# Nanobody substitutions against GrpE

The target is the GrpE protein from Eubacteriales, possibly a single domain of it.

Target sequence: MDIRGIWKIKELRMPTPEGEKVFTPDNIPDKEEFDDIARMMQCTTEFAEDGVLNTLLFVPEEMREQAKAQGAVIRDDGYAVVDSTKWKEENGKFYYDTKTEGEVFGEKIDPFAEISVTTDGYLVYGYGTILLERA

Starting nanobody, numbered sequentially along the chain: QVQLVESGGGLVQAGGSLRLSCAASGYTHSIIIVGWFRQAPGKEREGVAAMYILDGSTLYADSVKGRFTISRDKGKNTVYLQMDSLKPEDTATYYCAAVILSPIPTGFDQWGQGTQVTVSS

Computed backbone of the complex, before any changes:
């Protein structure tokens, strides 16, 4: 399967005091404690050529001049790259660079973590918390 | 923003016990893994225990297996490290750390300020 292209968050699986909660773009509480999840849902994920994984945020046209004045670089398609890492395919499996350094539990960490492809063609990563679908 | 605050450190005799607490505040719904790390003077920081919040599974360094237990209180956003059968080699600053959900989750990127544990012989 070719995972290149642009993906959006379908689900986030998060712990809460009442147990696991599945967030979608449509069910995020309008409360300050969920503002970081709400902002995350506005981002898209791009698996680009040359092994680049981008987090993108669409900047509405009316906000682009202010964003540029504050230092944003906005692509011709209206998206700003807000974070980047590497991705790769090895032996039919996909991975992204967590940028994790050092040791955990006495072992050197392989910084590349697996991205799973579901039978329905979704991507799962972020320690099982992030489910992506094609945008 | 997630803030992590450790407590429960102190001086204890070898063979004794301590329980460390890590209280989380802010956007605590974004926490997906909590870990305990330690650093003795002149040594690299090392992982001690971790818990995957979603399913409750745990990992331990070999040096602490059977002696240390990580647990959580779901209602209080608090994670504990129970430390039993303490040895002088366990003397270190203990840090609580978290892996925070982001569009590209990286690793333990939120850290507490640490609490000192000193084990005397």
């Amino acid at each position: 399967m070719d995972i290149r292209g642009i993906w959006k968050i379908k689900e986030l699986r998060m712990p809460t005091p009442e147990g696991e909660k599945v967030f979608t773009p449509d069910n995020i509480p309008d409360k300050e404690e969920f503002d970081d999840i709400a902002r995350m849902m506005q981002c898209t994920t791009e698996f680009a050529e040359d092994g680049v994984l981008n987090t993108l945020l669409f900047v509405p046209e009316e906000m682009r001049e202010q964003a540029k004045a504050q230092g944003a670089v906005i692509r011709d398609d209206g998206y700003a790259v807000v974070d980047s890492t590497k991705w790769k395919e090895e032996n039919g499996k996909f991975y992204y660079d967590t940028k994790t350094e050092g040791e955990v539990f006495g072992e050197k960490i392989d910084p590349f973590a697996e991205i799973s492809v579901t039978t329905d063609g979704y991507l799962v990563y972020g320690y099982g918390t992030i489910l992506l679908e094609r945008a | 923003q997630v803030q992590l605050v450790e407590s429960g450190g102190g001086l204890v005799q070898a063979g004794g016990s301590l329980r460390l607490s890590c209280a989380a505040s802010g956007y605590t719904h974004s926490i997906i893994i909590v870990g305990w790390f330690r650093q003795a003077p002149g040594k690299e920081r090392e992982g001690v225990a971790a818990m995957y919040i979603l399913d409750g599974s745990t990992l331990y360094a070999d040096s602490v297996k059977g002696r240390f237990t990580i647990s959580r209180d779901k209602g209080k956003n608090t994670v504990y490290l129970q430390m039993d059968s303490l040895k002088p080699e366990d003397t270190a600053t203990y840090y609580c750390a978290a892996v925070i959900l982001s569009p590209i989750p990286t690793g333990f990127d939120q850290w507490g300020q640490g609490t000192q544990v000193t084990v005397s012989s």

All structures and binding changes here come from computational prediction rather than measurement.

## I31M

The predicted effect of I31M on binding, judged against the starting sequence, is neutral. Isoleucine and methionine both only graze target P15, so this CDR1 position seems to contribute little with either. The parent sequence keeps I31.

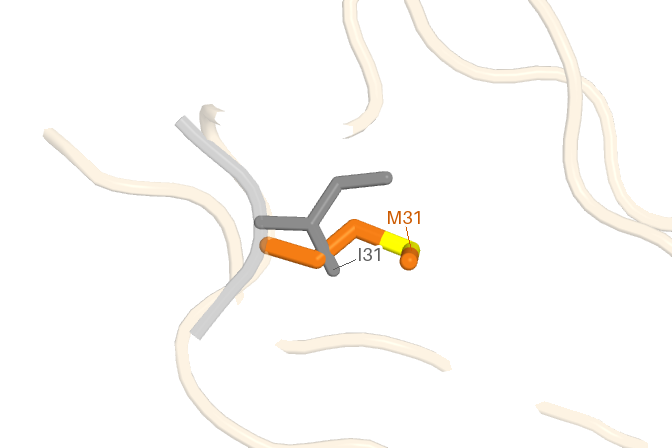
I31M, with the old side chain in gray and the new in orange; target residues, blue in these close-ups, are too distant to appear here. These views use one predicted model apiece and draw its polar contacts as dashes; only those that persist from model to model count as bonds in the text.

## I33F/A50E

Put simply, I33F/A50E is predicted to make the nanobody stick more tightly. In CDR1, F33 lies against target Y127 as isoleucine did, and in CDR2, E50 takes over alanine's contact with target F105. Binder Y52 gains a hydrogen bond to the backbone of target Y127. The larger side chains may cover these aromatic residues better, though their contributions cannot be separated. This mutant becomes the parent sequence.

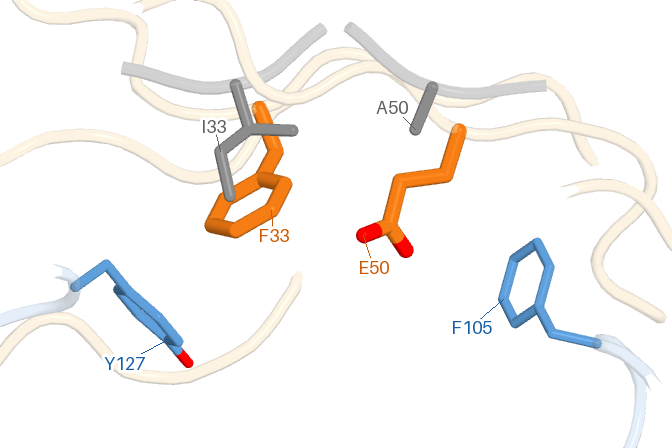
I33F and A50E beside target F105 and Y127.

## S30R/I53M

S30R/I53M on the target: probable improvement in predicted binding. In CDR1, serine's hydrogen bond to target D36 becomes a salt bridge from arginine, while M53 in CDR2 retains isoleucine's contact with target P15. Charge pairing is a plausible source of the gain, but methionine may also help. Both substitutions enter the parent sequence.

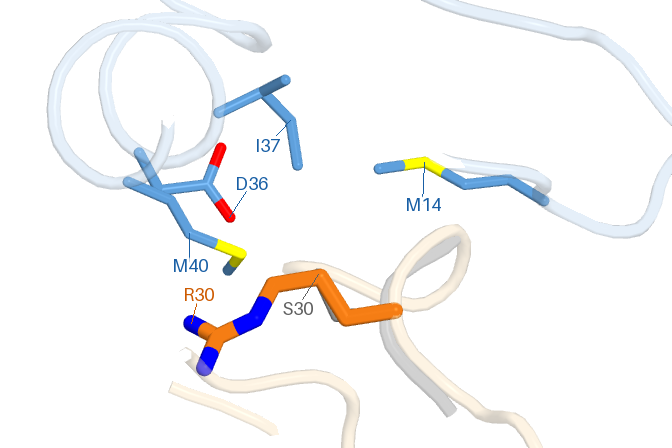
S30R with target M14, D36, I37 and M40.

## H29S

Against the parent sequence, the computed effect of H29S is an improvement. The CDR1 histidine rests against target M14 and I37 and hydrogen-bonds to D36, whereas serine merely brushes target M14 and P15. Binder Y27 also loses contact with target D36, but binder R30 gains a hydrogen bond to the backbone of target E33. The smaller residue may give the neighboring arginine room to settle. S29 is carried forward.

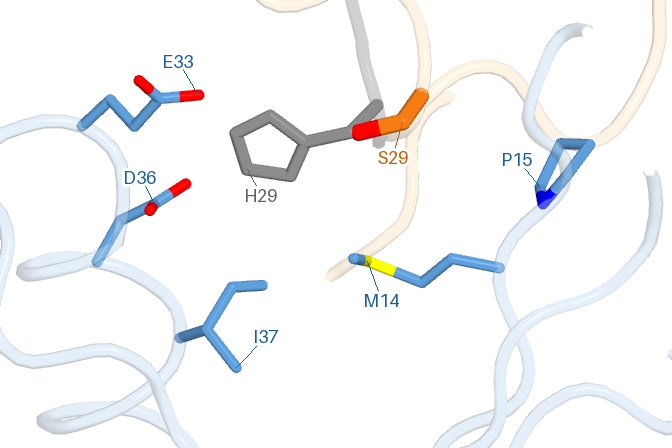
H29S with target M14, P15, E33, D36 and I37.

## R30K/P105A

In short, R30K/P105A is expected to loosen the nanobody's grip greatly. Lysine keeps the salt bridge to target D36, but loses arginine's hydrogen bond to the target E33 backbone and touches M14 instead of I37. In CDR3, the backbone of P105 hydrogen-bonds to target Y96 while the residue nestles against Y125, G126, Y127 and I130. Alanine touches only target T85 and Y96, and binder P103 moves its backbone hydrogen bond from target Y125 to T55.

The loop appears to shift, although either substitution could cause the drop. Neither is kept.

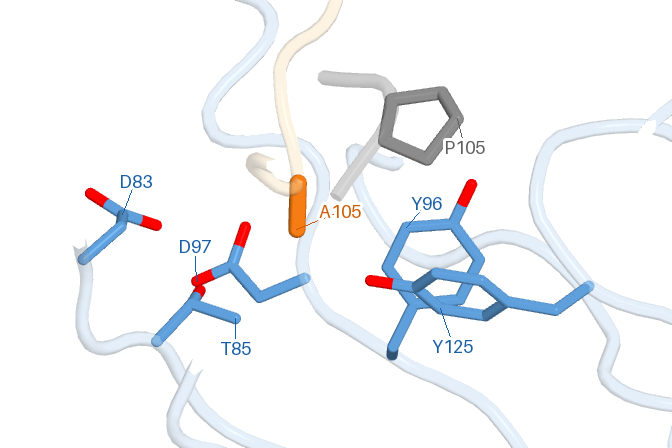
P105A, with the old binder overlaid on the new pose, near target D83, T85, Y96, D97 and Y125.

## I32L

I32L on the target: probable impairment of modelled binding. Both CDR1 side chains contact target T129, so the contacts do not explain the difference. Isoleucine's branching near the backbone may suit the local shape better. The parent sequence retains I32.

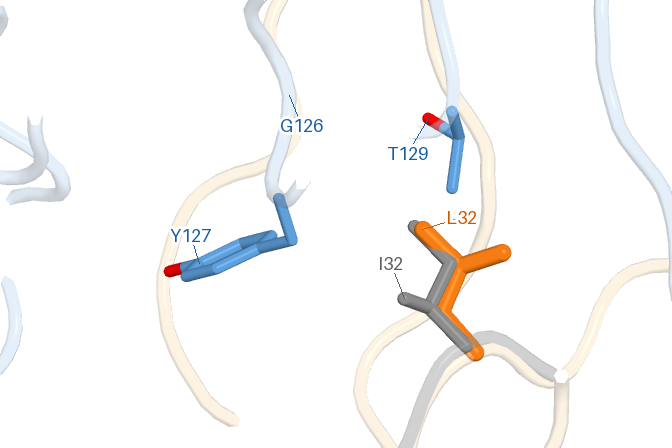
I32L near target G126, Y127 and T129.

## R30M/P105V

The predicted effect of R30M/P105V, relative to the parent sequence, is a large reduction in binding. Methionine touches target M14 and I37 but cannot reproduce arginine's salt bridge or hydrogen bond. Valine still reaches target G126 and Y127, yet loses proline's contacts with Y125 and I130 and the backbone bond to Y96. Binder G47, in the framework, also loses its backbone pairing with target E103. Lost charge and a less constrained CDR3 could both matter. The mutant is dropped.

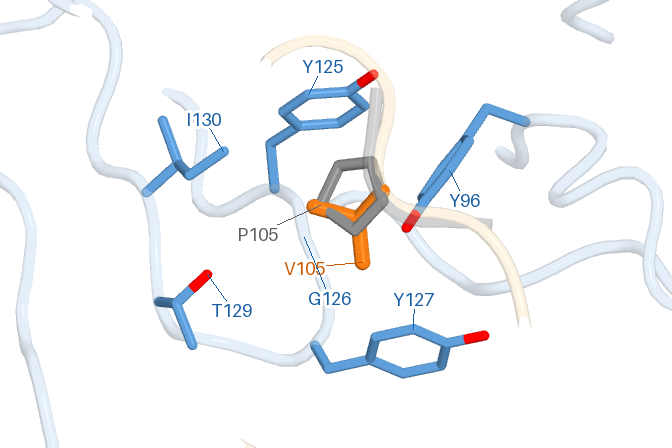
P105V with target Y96, Y125, G126, Y127, T129 and I130.

## R30E/L59P

Put simply, R30E/L59P is predicted to make the nanobody stick far less tightly. No reliable bound arrangement emerges, so explanations rest on the parent sequence's contacts. Glutamate could bring a negative charge close to target D36, while proline replaces a CDR2 leucine lying against target F105 and may distort the backbone. Neither substitution is retained.

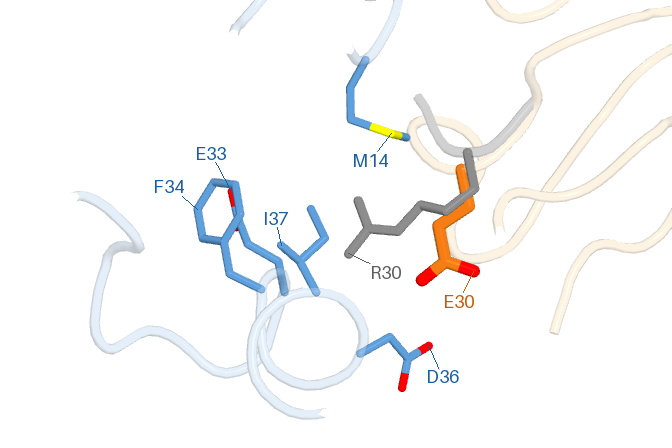
R30E with target M14, E33, F34, D36 and I37.

## E50Q/Y52Q

E50Q/Y52Q on the target: probable severe impairment of computed binding. Q50 still meets target F105, but Q52 hardly reaches target Y127 and loses tyrosine's hydrogen bond to its backbone. Binder V99 and T106 also lose their contacts with that residue, and binder G47 unpairs from target E103. Weaker support around target Y127 is a reasonable explanation, though removing the charge at binder position 50 may contribute. The parent sequence is unchanged.

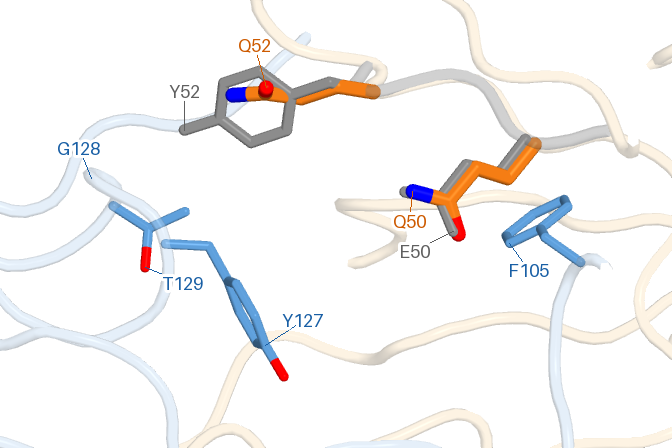
E50Q and Y52Q near target F105, Y127, G128 and T129.

## E50F

Judged against the parent sequence, the modelled effect of E50F is a reduction in binding. Phenylalanine contacts target V104 instead of F105, and binder T106 loses its backbone hydrogen bond to target Y127. New contacts from binder S29 to target M14 and P15, and from binder I32 to target Y127, do not compensate. The ring may be too bulky to sit where glutamate does. E50 stays.

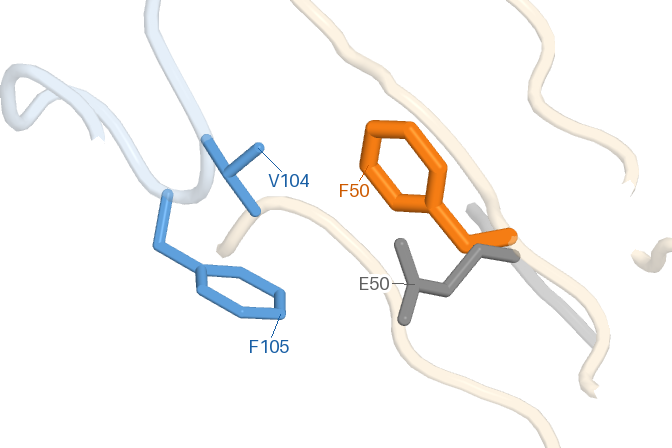
E50F beside target V104 and F105.

## R30M/I104S

In plain terms, R30M/I104S is expected to make the nanobody hold on much more weakly. M30 touches target M14 but gives up arginine's interactions with E33, D36 and I37. In CDR3, I104 spans target L53, T55, D83, S84, T85 and Y96, whereas serine reaches only T55 and D83. Its new hydrogen bond to target D83 apparently cannot offset the combined losses. Both substitutions are discarded.

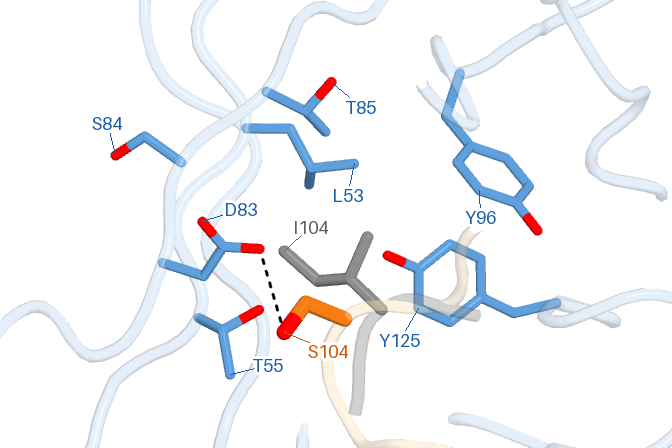
I104S with target L53, T55, D83, S84, T85, Y96 and Y125.

## I104P

I104P on the target: probable sharp fall in predicted binding. Proline touches only target Y96 and Y125, leaving most of the strand surface that isoleucine covers. Backbone hydrogen bonds from binder P103, T106 and G107 to target Y125, Y127 and T98, respectively, also disappear. This suggests that position 104 both fills space and allows the loop shape its neighbors need. The parent sequence keeps I104.

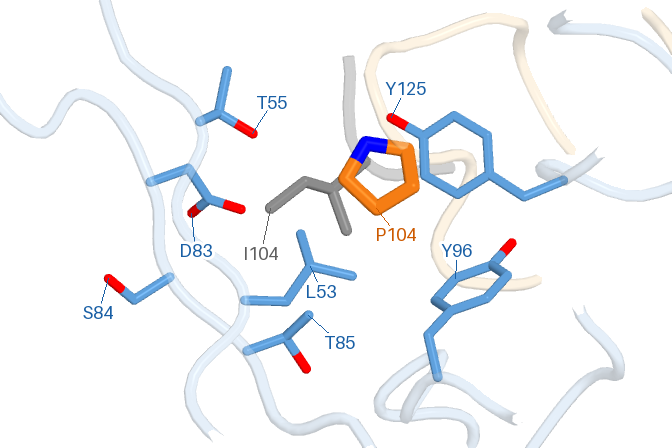
I104P with target L53, T55, D83, S84, T85, Y96 and Y125.

## M53F

The computed effect of M53F on binding, compared with the parent sequence, is a large reduction. Both side chains contact target P15, and binder T106 loses its backbone hydrogen bond to target Y127. The local contacts do not account for so large a drop, though a rigid ring might nudge the whole nanobody out of position. M53 is retained.

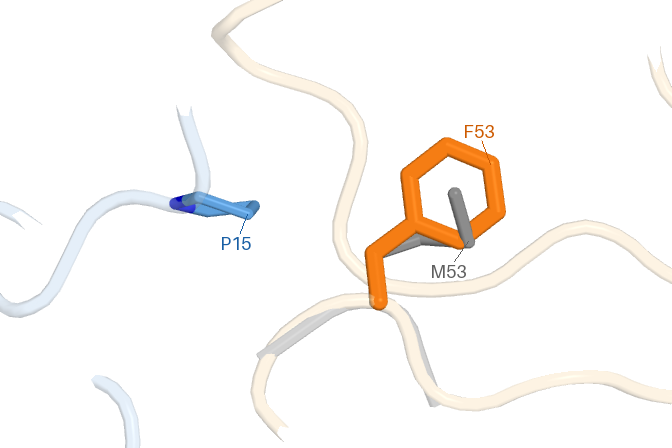
M53F beside target P15.

## P105Y

Put simply, P105Y is predicted to make the nanobody cling far less tightly. Tyrosine leaves proline's site among target Y96, Y125, G126, Y127 and I130. It lies instead against target D83, S84, T85 and K99, hydrogen-bonding to D83 and the S84 backbone. Binder E50, I104 and T106 lose contact with target F105, Y96 and T98, respectively. Alanine and valine also fail to reproduce proline's contacts, suggesting that its compact, constrained ring matters. The mutant is set aside.

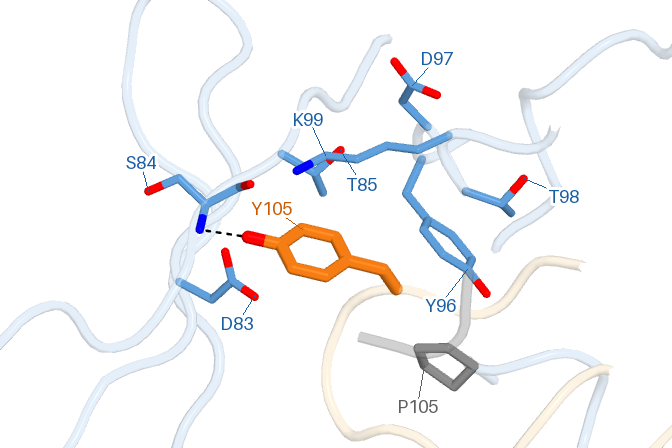
P105Y with target D83, S84, T85, Y96, D97, T98 and K99.

## I32L/L54Y

I32L/L54Y on the target: probable major impairment of modelled binding. The predicted placement is too uncertain to assign new contacts. In the parent sequence, I32 meets target T129, and L54 in CDR2 fits against target R13, M14, P15 and E20. I32L alone costs less, so tyrosine may add crowding, although it is not tested separately. Neither is kept.

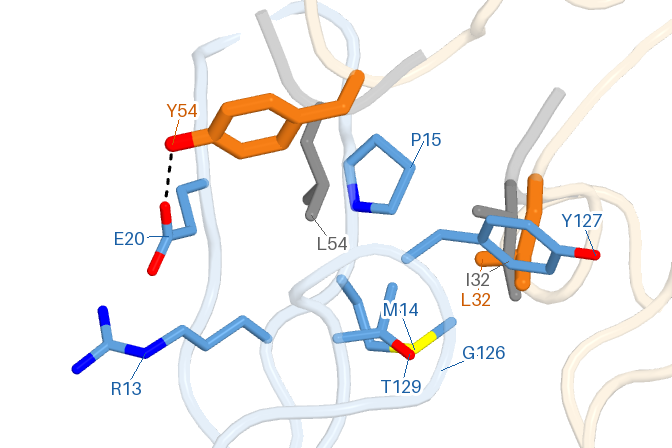
I32L and L54Y with target R13, M14, P15, E20, G126, Y127 and T129.

## The final design and what the target favors

The best design carries H29S/S30R/I33F/A50E/I53M. It is predicted to bind far better than the starting nanobody, with moderate confidence in the modelled interface.

Final sequence: QVQLVESGGGLVQAGGSLRLSCAASGYTSRIIFVGWFRQAPGKEREGVAEMYMLDGSTLYADSVKGRFTISRDKGKNTVYLQMDSLKPEDTATYYCAAVILSPIPTGFDQWGQGTQVTVSS

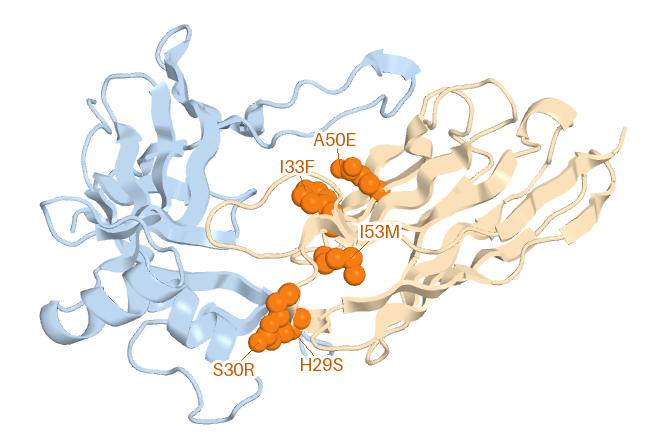
The final complex, with the target in pale blue, the binder in pale orange and side chains that differ from the start as orange spheres.

The predictions favor preserving CDR3, with hydrophobic I104 on the target's strands and P105 between target Y96 and the Y125–I130 stretch. These residues appear to support the loop's backbone hydrogen bonds to target Y96, T98, T100, Y125 and Y127.

In CDR1, they favor small S29, branched I32 at target T129, and positively charged R30 at target D36. Binder F33 and Y52 supply aromatic side chains around target Y127, while binder E50 and L59 meet target F105. The region around target P15 suits the binder's nonaromatic, hydrophobic M53 and L54. Support for R30, F33, Y52, L54 and L59 comes only from paired substitutions.

The predictions argue against aromatic rings at binder positions 50, 53 and 105, proline at 104, and leucine at 32. They also caution against trading a well-fitting side chain for new hydrogen bonds when the existing backbone bonds or hydrophobic contacts are lost in exchange.